The target is a four helix bundle protein from a Candidatus Saccharibacteria bacterium. Its site is a long, mostly helical surface on which aromatic and small side chains lie among charged ones.

Target sequence: MEGNSNDKPARSFKDLRVWQESYKLSIGIYKLCDSFPAHERYGLSSQMCRAAVSVSSNIAEGFGRRSAKEKDQFYSMANGSLTELENQILIARGINYATDKVAEKYLEQCATVHKMLITLQKVNKNRS

The starting design is a 64-residue minibinder with two helices: MFDVEDLSERSLEALIDKLEEVVERLAKDDKFEDPEEQEEWVEAFREAKEYVREVLERKRRRRQ

Modelled complex:
């Protein structure tokens, strides 16, 4: 196996992982919202799905910004969307749209993405 | 790599619409640092959208 063909920067793969995990979270939230009552279609279901997809899209936008300051703003917005989603998962549990087990599963996924975002923000601050 | 087969047709439609919004926003972003990297992100979201659309169409045909 030729070693020279494996010199790709690892940074791009790491950044793709945080996006992949946030996207995976989004799919899970869409699946959860499928079980919600139809009257939530334009209410809680719509809000949760929007918040979930916003996490991944803000990561992509931040990754593409030139300045560390702009990057940090978008990564902070991704964290804000994640916190909004966590609150909405807790609401869904409180009104029995989600079981404690299902809610805990998605809250754990949120925590995983949050840890990755913290790391991304630390790397970004070290660049400035 | 993402399992969308379990989503309802309504959720698949909503996900397609949201992915299209993301594709359009990223494609119009004139402050992206590297145009090749920008295109990679746009294509990743576009490919995800097209995969979800294929799943939706397959479900619609099964429903007849």
């Amino acid at each position: 196996m030729e070693g020279n063909s494996n010199d790709k920067p690892a940074r791009s793969f790491k950044d793709l992982r945080v996006w992949q995990e946030s996207y995976k979270l989004s799919i899970g939230i869409y699946k959860l919202c499928d079980s919600f009552p139809a009257h939530e279609r334009y209410g809680l279901s719509s809000q949760m799905c929007r918040a979930a997809v916003s996490v991944s899209s803000n990561i992509a936008e931040g990754f593409g910004r030139r300045s560390a300051k702009e990057k940090d703003q978008f990564y902070s917005m991704a964290n804000g969307s994640l916190t909004e989603l966590e609150n909405q998962i807790l609401i869904a549990r409180g009104i029995n749209y989600a079981t404690d087990k299902v809610a805990e599963k998605y809250l754990e996924q949120c925590a995983t993405v949050h840890k990755m975002l913290i790391t991304l923000q630390k790397v970004n601050k070290n660049r400035s | 790599m993402f399992d969308v087969e379990d989503l309802s047709e309504r959720s698949l439609e909503a996900l397609i619409d949201k992915l299209e919004e993301v594709v359009e926003r990223l494609a119009k972003d004139d402050k992206f640092e590297d145009p090749e990297e920008q295109e990679e992100w746009v294509e990743a979201f576009r490919e995800a959208k097209e995969y979800v659309r294929e799943v939706l169409e397959r479900k619609r045909r099964r429903r007849q």

The binder's N-terminal loop meets the target around I27, K31 and D34. Its first helix runs past target Y30, V53 and S57, the connecting loop lies against target G64 to R66, and the second helix covers target F63, W19 and Y23. All structures and binding outcomes here are computational estimates, and none has been measured.

## Round 1: L26F and A48M

Binder L26, in the first helix, rests on target A60 and E61, while A48, in the second, touches target Y23. The predicted verdict on enlarging both is an impaired binder.

The variant cannot be placed reliably on the target, so its contacts are unknown. Phenylalanine may crowd the helix surface at A60, but neither substitution is tested alone.

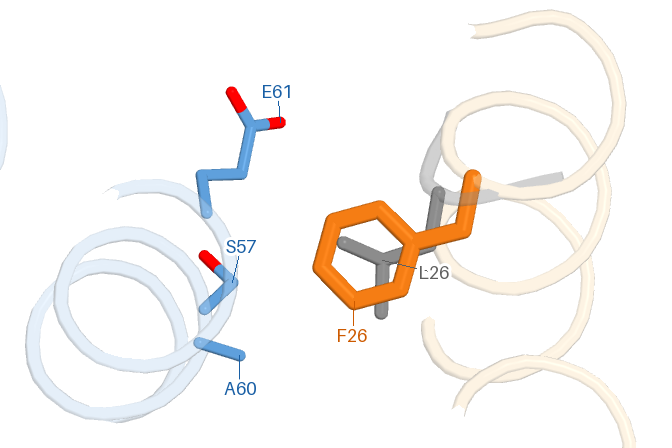
L26F near target S57, A60 and E61, with the old side chain gray, the new one orange and the target's residues blue. Throughout, dashed lines are the polar contacts of just the one model drawn; the text counts only contacts that most of the models share.

## Round 2: E33P and E37M

Binder E33, in the connecting loop, makes a backbone-to-backbone hydrogen bond with target G64 and touches R66. Binder E37 lies against target F63. With E33P and E37M, the modelled complex seems more loosely bound than the starting one.

No dependable pose emerges. Proline restricts the backbone and lacks an amide hydrogen, so it could disturb the pairing with G64, though methionine may also contribute.

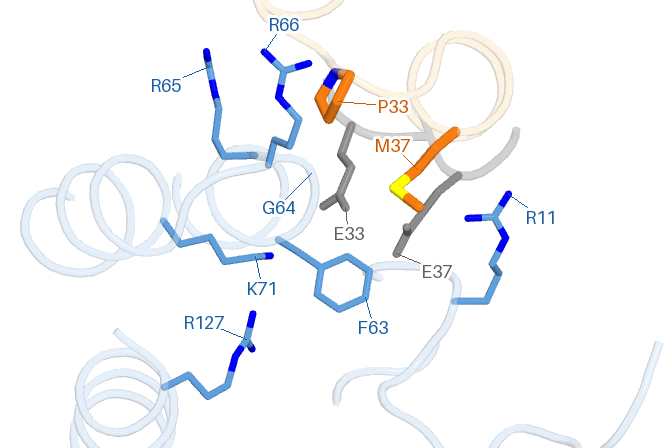
E33P and E37M near target R11, F63, G64, R65 and R66.

## Round 3: W41Y

Binder W41, in the second helix, sits among target L16, W19, A60 and F63. Under W41Y, predicted affinity for the target goes down, and the starting design remains the best so far.

Where the tyrosine would sit is uncertain. Its smaller ring and polar hydroxyl probably fill this hydrophobic patch less well than the broad indole.

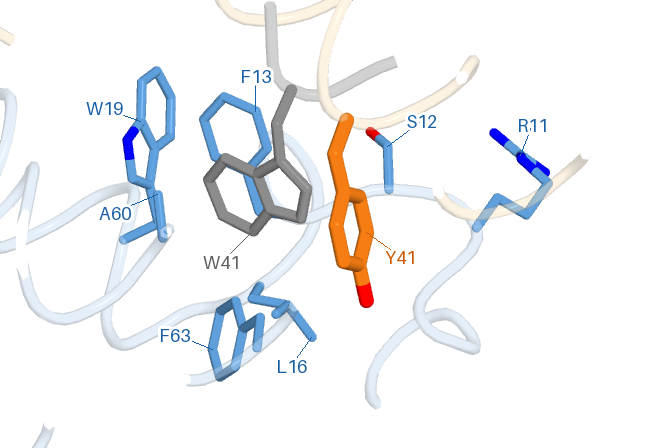
W41Y among target F13, L16, W19, A60 and F63.

## Round 4: L7P and V22T

Binder L7, in the N-terminal loop, contacts target Y30 and K31, and V22, in the first helix, contacts target S57. Given L7P and V22T, binding is expected to be diminished.

There is no reliable arrangement to inspect. Proline could reshape the loop, and threonine puts a hydroxyl where a methyl group was, but this round cannot separate the two.

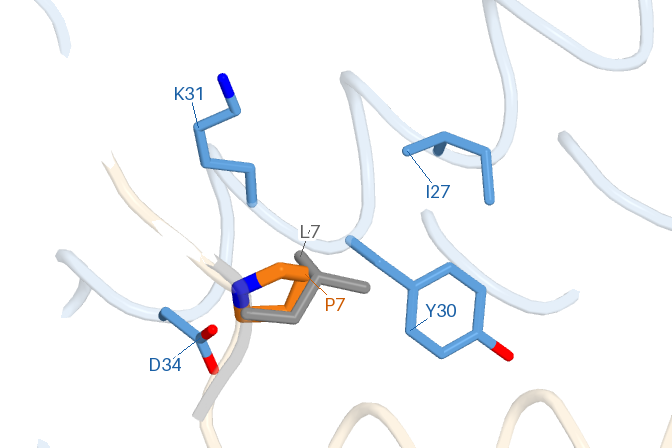
L7P beside target I27, Y30, K31 and D34.

## Round 5: F32W

Binder F32, in the connecting loop, lies over target G64. Carrying F32W, the computed complex appears more stable than the starting one, and the substitution is kept.

W32 holds the G64 contact and also reaches target A60. Glycine and alanine leave the helix surface exposed, which plausibly suits a wider, flat ring.

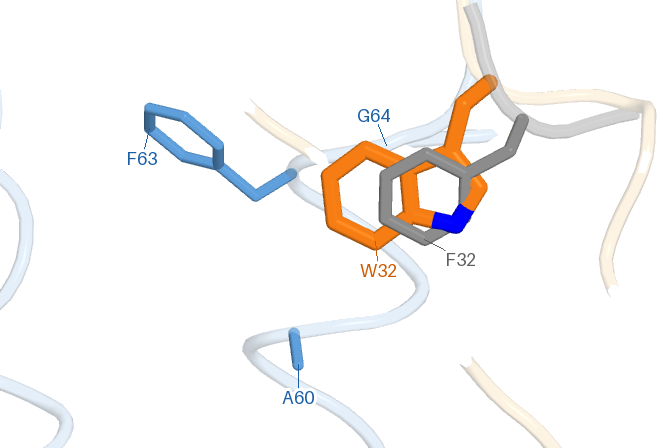
F32W beside target A60, F63 and G64.

## Round 6: D29S

Binder D29, in the same loop, forms a salt bridge with target R65 but also sits near the like charge of target E61. If the binder undergoes D29S, its complex is predicted to form less readily than that of the best design so far, so D29 stays.

Serine makes no lasting contact with the target. The salt bridge is apparently worth more than any relief from repulsion.

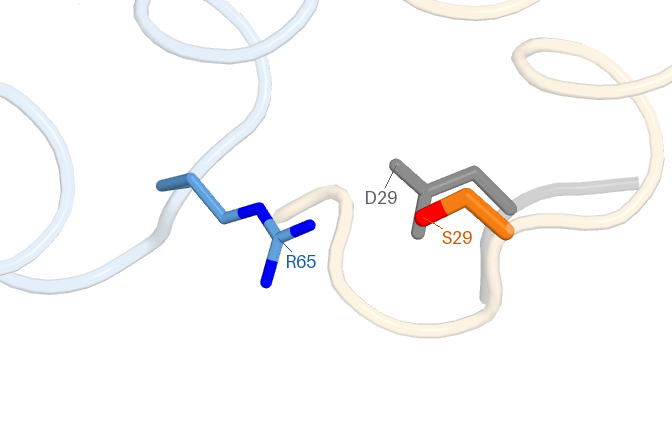
D29S beside target R65.

## Round 7: F45Y

Binder F45, in the second helix, touches target W19, S56 and A60. The computed verdict on F45Y is a greatly improved binder, and Y45 is carried forward with W32.

Tyrosine still lies against W19 and now hydrogen bonds to it, while leaving S56 and A60. Binder W41 gains target S12, binder L26 and W32 lose target A60, and binder A48 slips from target Y23. The new hydrogen bond is the likeliest source of the gain, since it adds a directional interaction to existing aromatic packing.

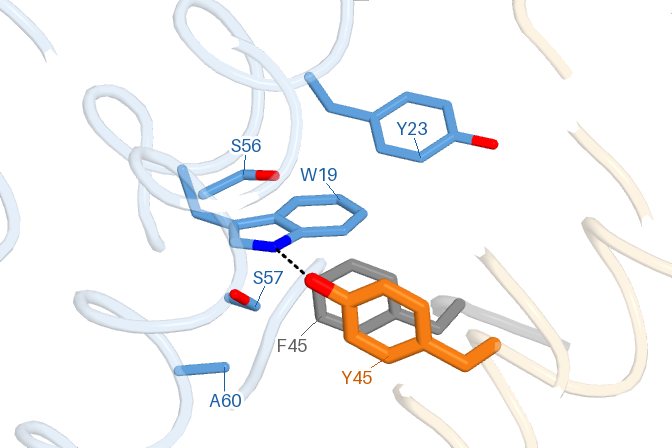
F45Y near target W19, Y23, S56, S57 and A60.

## Round 8: K31G and E37I

The binder's own K31, in the connecting loop, leans on target R65, and binder E37 on target F63. With K31G and E37I, the modelled complex seems about as tightly bound as before, and neither is adopted.

G31 only grazes target G64 to R66, I37 contacts target R11 instead of F63, and binder W32 regains target A60. Either the old side chains matter little or gains and losses cancel.

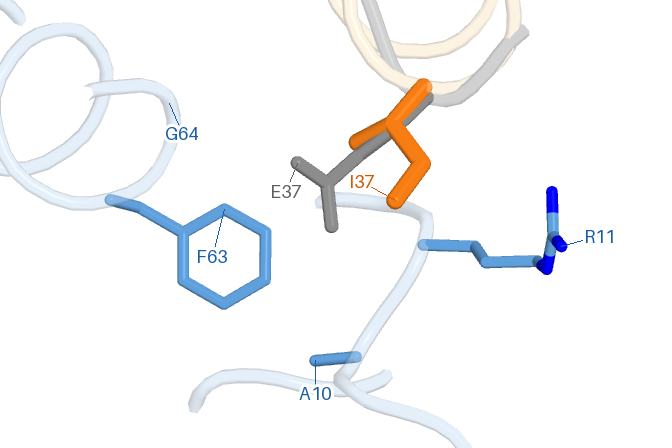
E37I near target A10, R11, F63 and G64.

## Round 9: F2L and D6G

In the binder's N-terminal loop, F2 covers target Q20, Y23 and K24, while D6 only brushes target K31 and D34 in this design. Under F2L and D6G, predicted affinity falls, and both are dropped.

L2 keeps only Y23, G6 skims D34, and binder L19 loses its contact with target Y23. Reduced aromatic coverage and a floppier loop are both plausible causes.

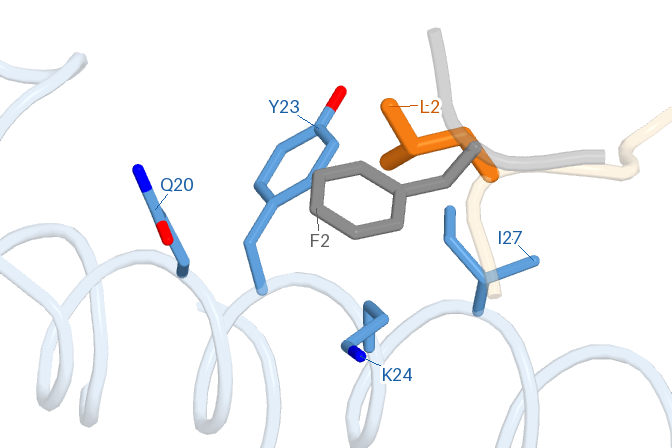
F2L near target Q20, Y23, K24 and I27.

## Round 10: A48L and V52H

In the binder's second helix, A48 now hardly reaches target Y23, and V52 has no consistent partner on the target. Given A48L and V52H, binding is expected to improve, and both join the best design so far.

L48 nestles against target F13, W19 and Y23, and H52 hydrogen bonds to Y23. Binder F2 also picks up target W19 and I27. Leucine seems to fill space among the rings while histidine supplies a polar partner, though the credit belongs to the pair. Position 48 evidently has room for more than alanine, so size there need not explain round 1.

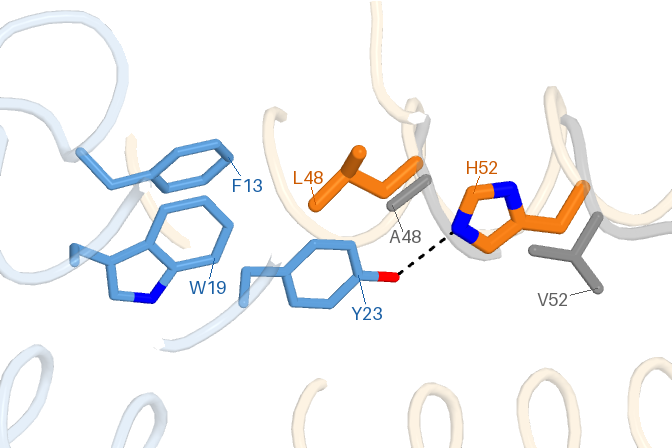
A48L and V52H near target F13, W19 and Y23.

## Round 11: L15F and E47Q

Binder L15, in the first helix, rests on target Y30, and E47, in the second, lightly touches target K14. Carrying L15F and E47Q, the predicted complex appears about as stable as that of the best design so far, which stays unchanged.

F15 spreads across target Y23, I27, Y30 and V53, while Q47 remains marginal. Binder W41 and Y45 gain contacts, but binder E33 loses its backbone bond to target G64, and binder R25 and E37 lose packing on target E61 and F63, respectively. These changes may offset one another.

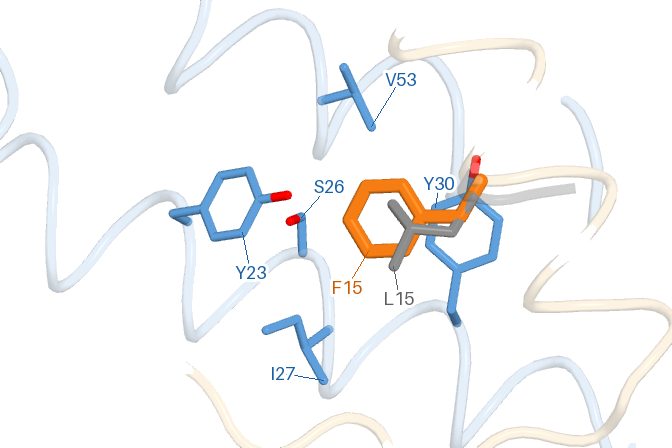
L15F among target Y23, S26, I27, Y30 and V53.

## Round 12: V22T

Binder V22 still sits against target S57, and this time it is substituted alone. If the binder undergoes V22T, the complex is predicted to form far less readily.

The variant has no trustworthy pose. Threonine is close to valine in shape, so the cost may come from burying a hydroxyl without a good partner. V22T could also account for round 4, leaving the effect of L7P unresolved.

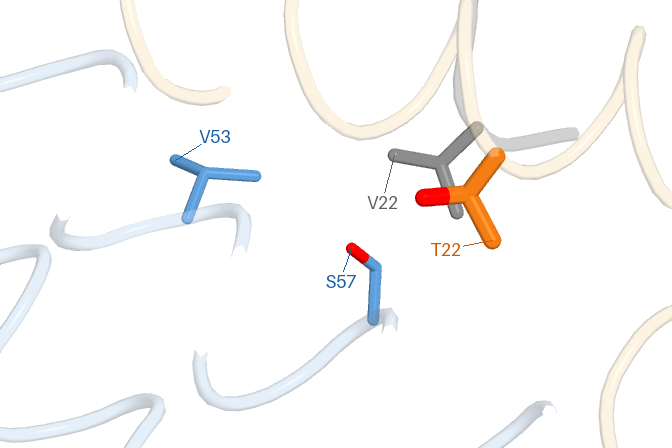
V22T laid onto the earlier design's pose, near target V53 and S57.

## Round 13: D6N

In the best design so far, binder D6 lies against target K31 and forms a salt bridge with it. The predicted verdict on D6N is a severely impaired binder.

No new contacts can be assigned with confidence. Asparagine keeps the size and removes the charge, which points to the attraction to K31 as important.

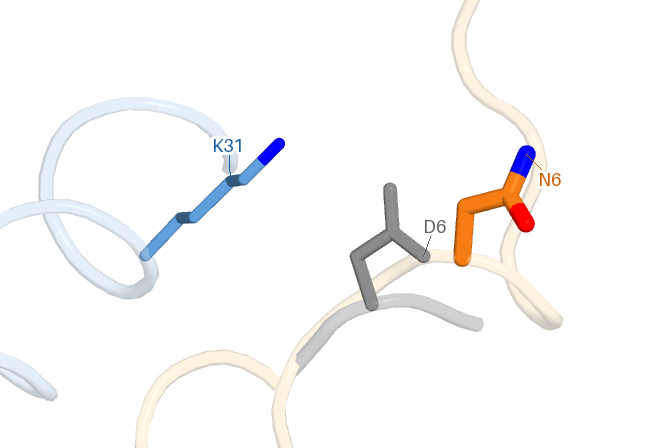
D6N laid onto the earlier design's pose, beside target K31.

## Round 14: L15A and E40D

Binder L15 contacts target Y30, while E40, in the second helix, just reaches target S12. With L15A and E40D, the modelled complex seems much more loosely bound.

Its geometry is uncertain. Alanine is probably too short to cover Y30, but aspartate is also a poorer helix former than glutamate, and either could contribute.

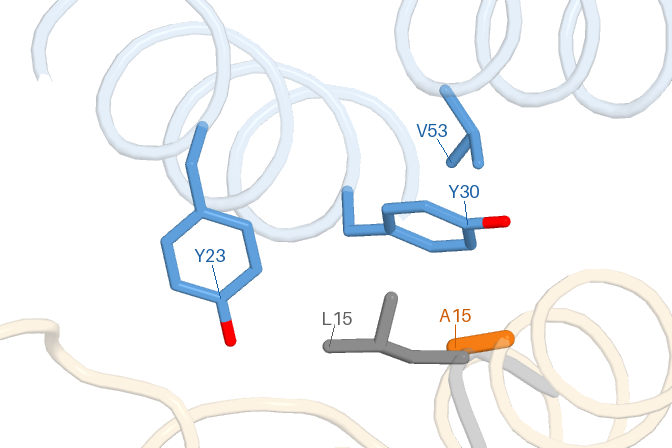
L15A near target Y23, Y30 and V53.

## Round 15: L7A and S11T

Binder L7 lies on target Y30 and K31, and S11, early in the first helix, hydrogen bonds to target D34. Under L7A and S11T, computed affinity drops sharply.

Again the binder cannot be positioned reliably. Alanine removes hydrophobic surface, and threonine's extra methyl may hinder the bond to D34, but their shares are unknown.

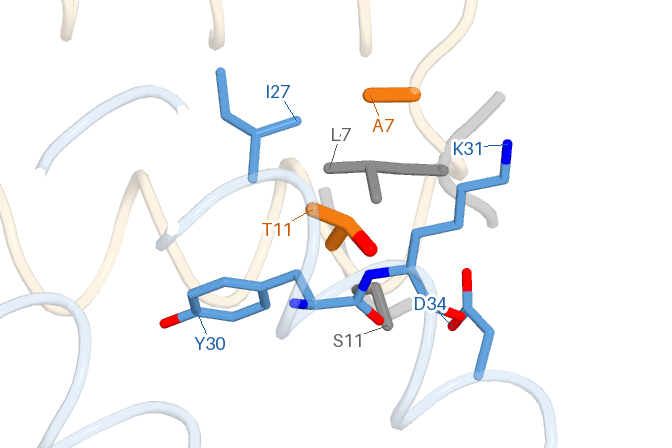
L7A and S11T laid onto the earlier design's pose, near target I27, Y30, K31 and D34.

## Round 16: L15M

Binder L15, still against target Y30, is now substituted alone. Given L15M, binding is expected to be greatly diminished, so leucine stays.

There are no dependable contacts to explain so large a loss. Phenylalanine is tolerated and alanine accompanies a loss, each alongside another substitution, so the position may need bulk with less flexibility than methionine has.

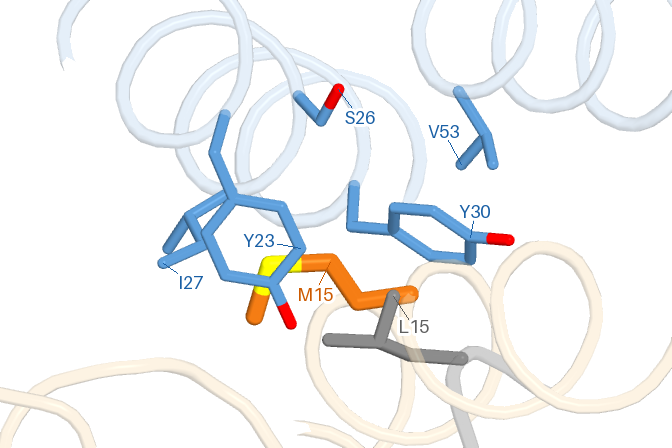
L15M laid onto the earlier design's pose, among target Y23, S26, I27, Y30 and V53.

## What the target wants

The best design overall carries F32W, F45Y, A48L and V52H. Its interface is modelled with confidence, and it is predicted to bind far better than the start.

Final sequence: MFDVEDLSERSLEALIDKLEEVVERLAKDDKWEDPEEQEEWVEAYRELKEYHREVLERKRRRRQ

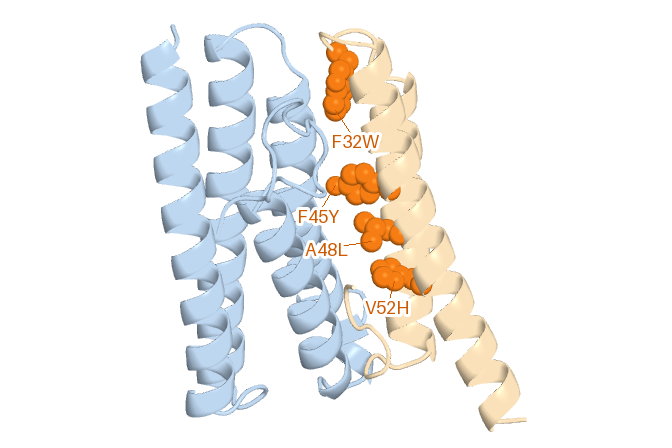
The whole final complex, with the target pale blue, the binder pale orange and the side chains that differ from the start as orange spheres.

The predictions favor a second helix that covers target F13, W19, Y23 and F63 with large side chains and well-placed hydrogen bonds. That means tryptophan at binder position 41, tyrosine at 45, and the pairing of leucine at 48 with histidine at 52. In the connecting loop, they favor tryptophan at 32 over target G64 and aspartate at 29 facing target R65.

Elsewhere on the binder, they favor a negative charge at 6 for target K31, leucine or possibly phenylalanine at 15 for target Y30, and nonpolar valine at 22 against target S57. Binder F2, L7, S11, L26 and E33 are sensible to keep, although the evidence comes only from paired substitutions.

The predictions argue against removing the charge at 6 or 29, shrinking the ring at 41, or assuming that a similar side chain is safe: D6N, V22T and L15M each bring a large predicted loss on their own.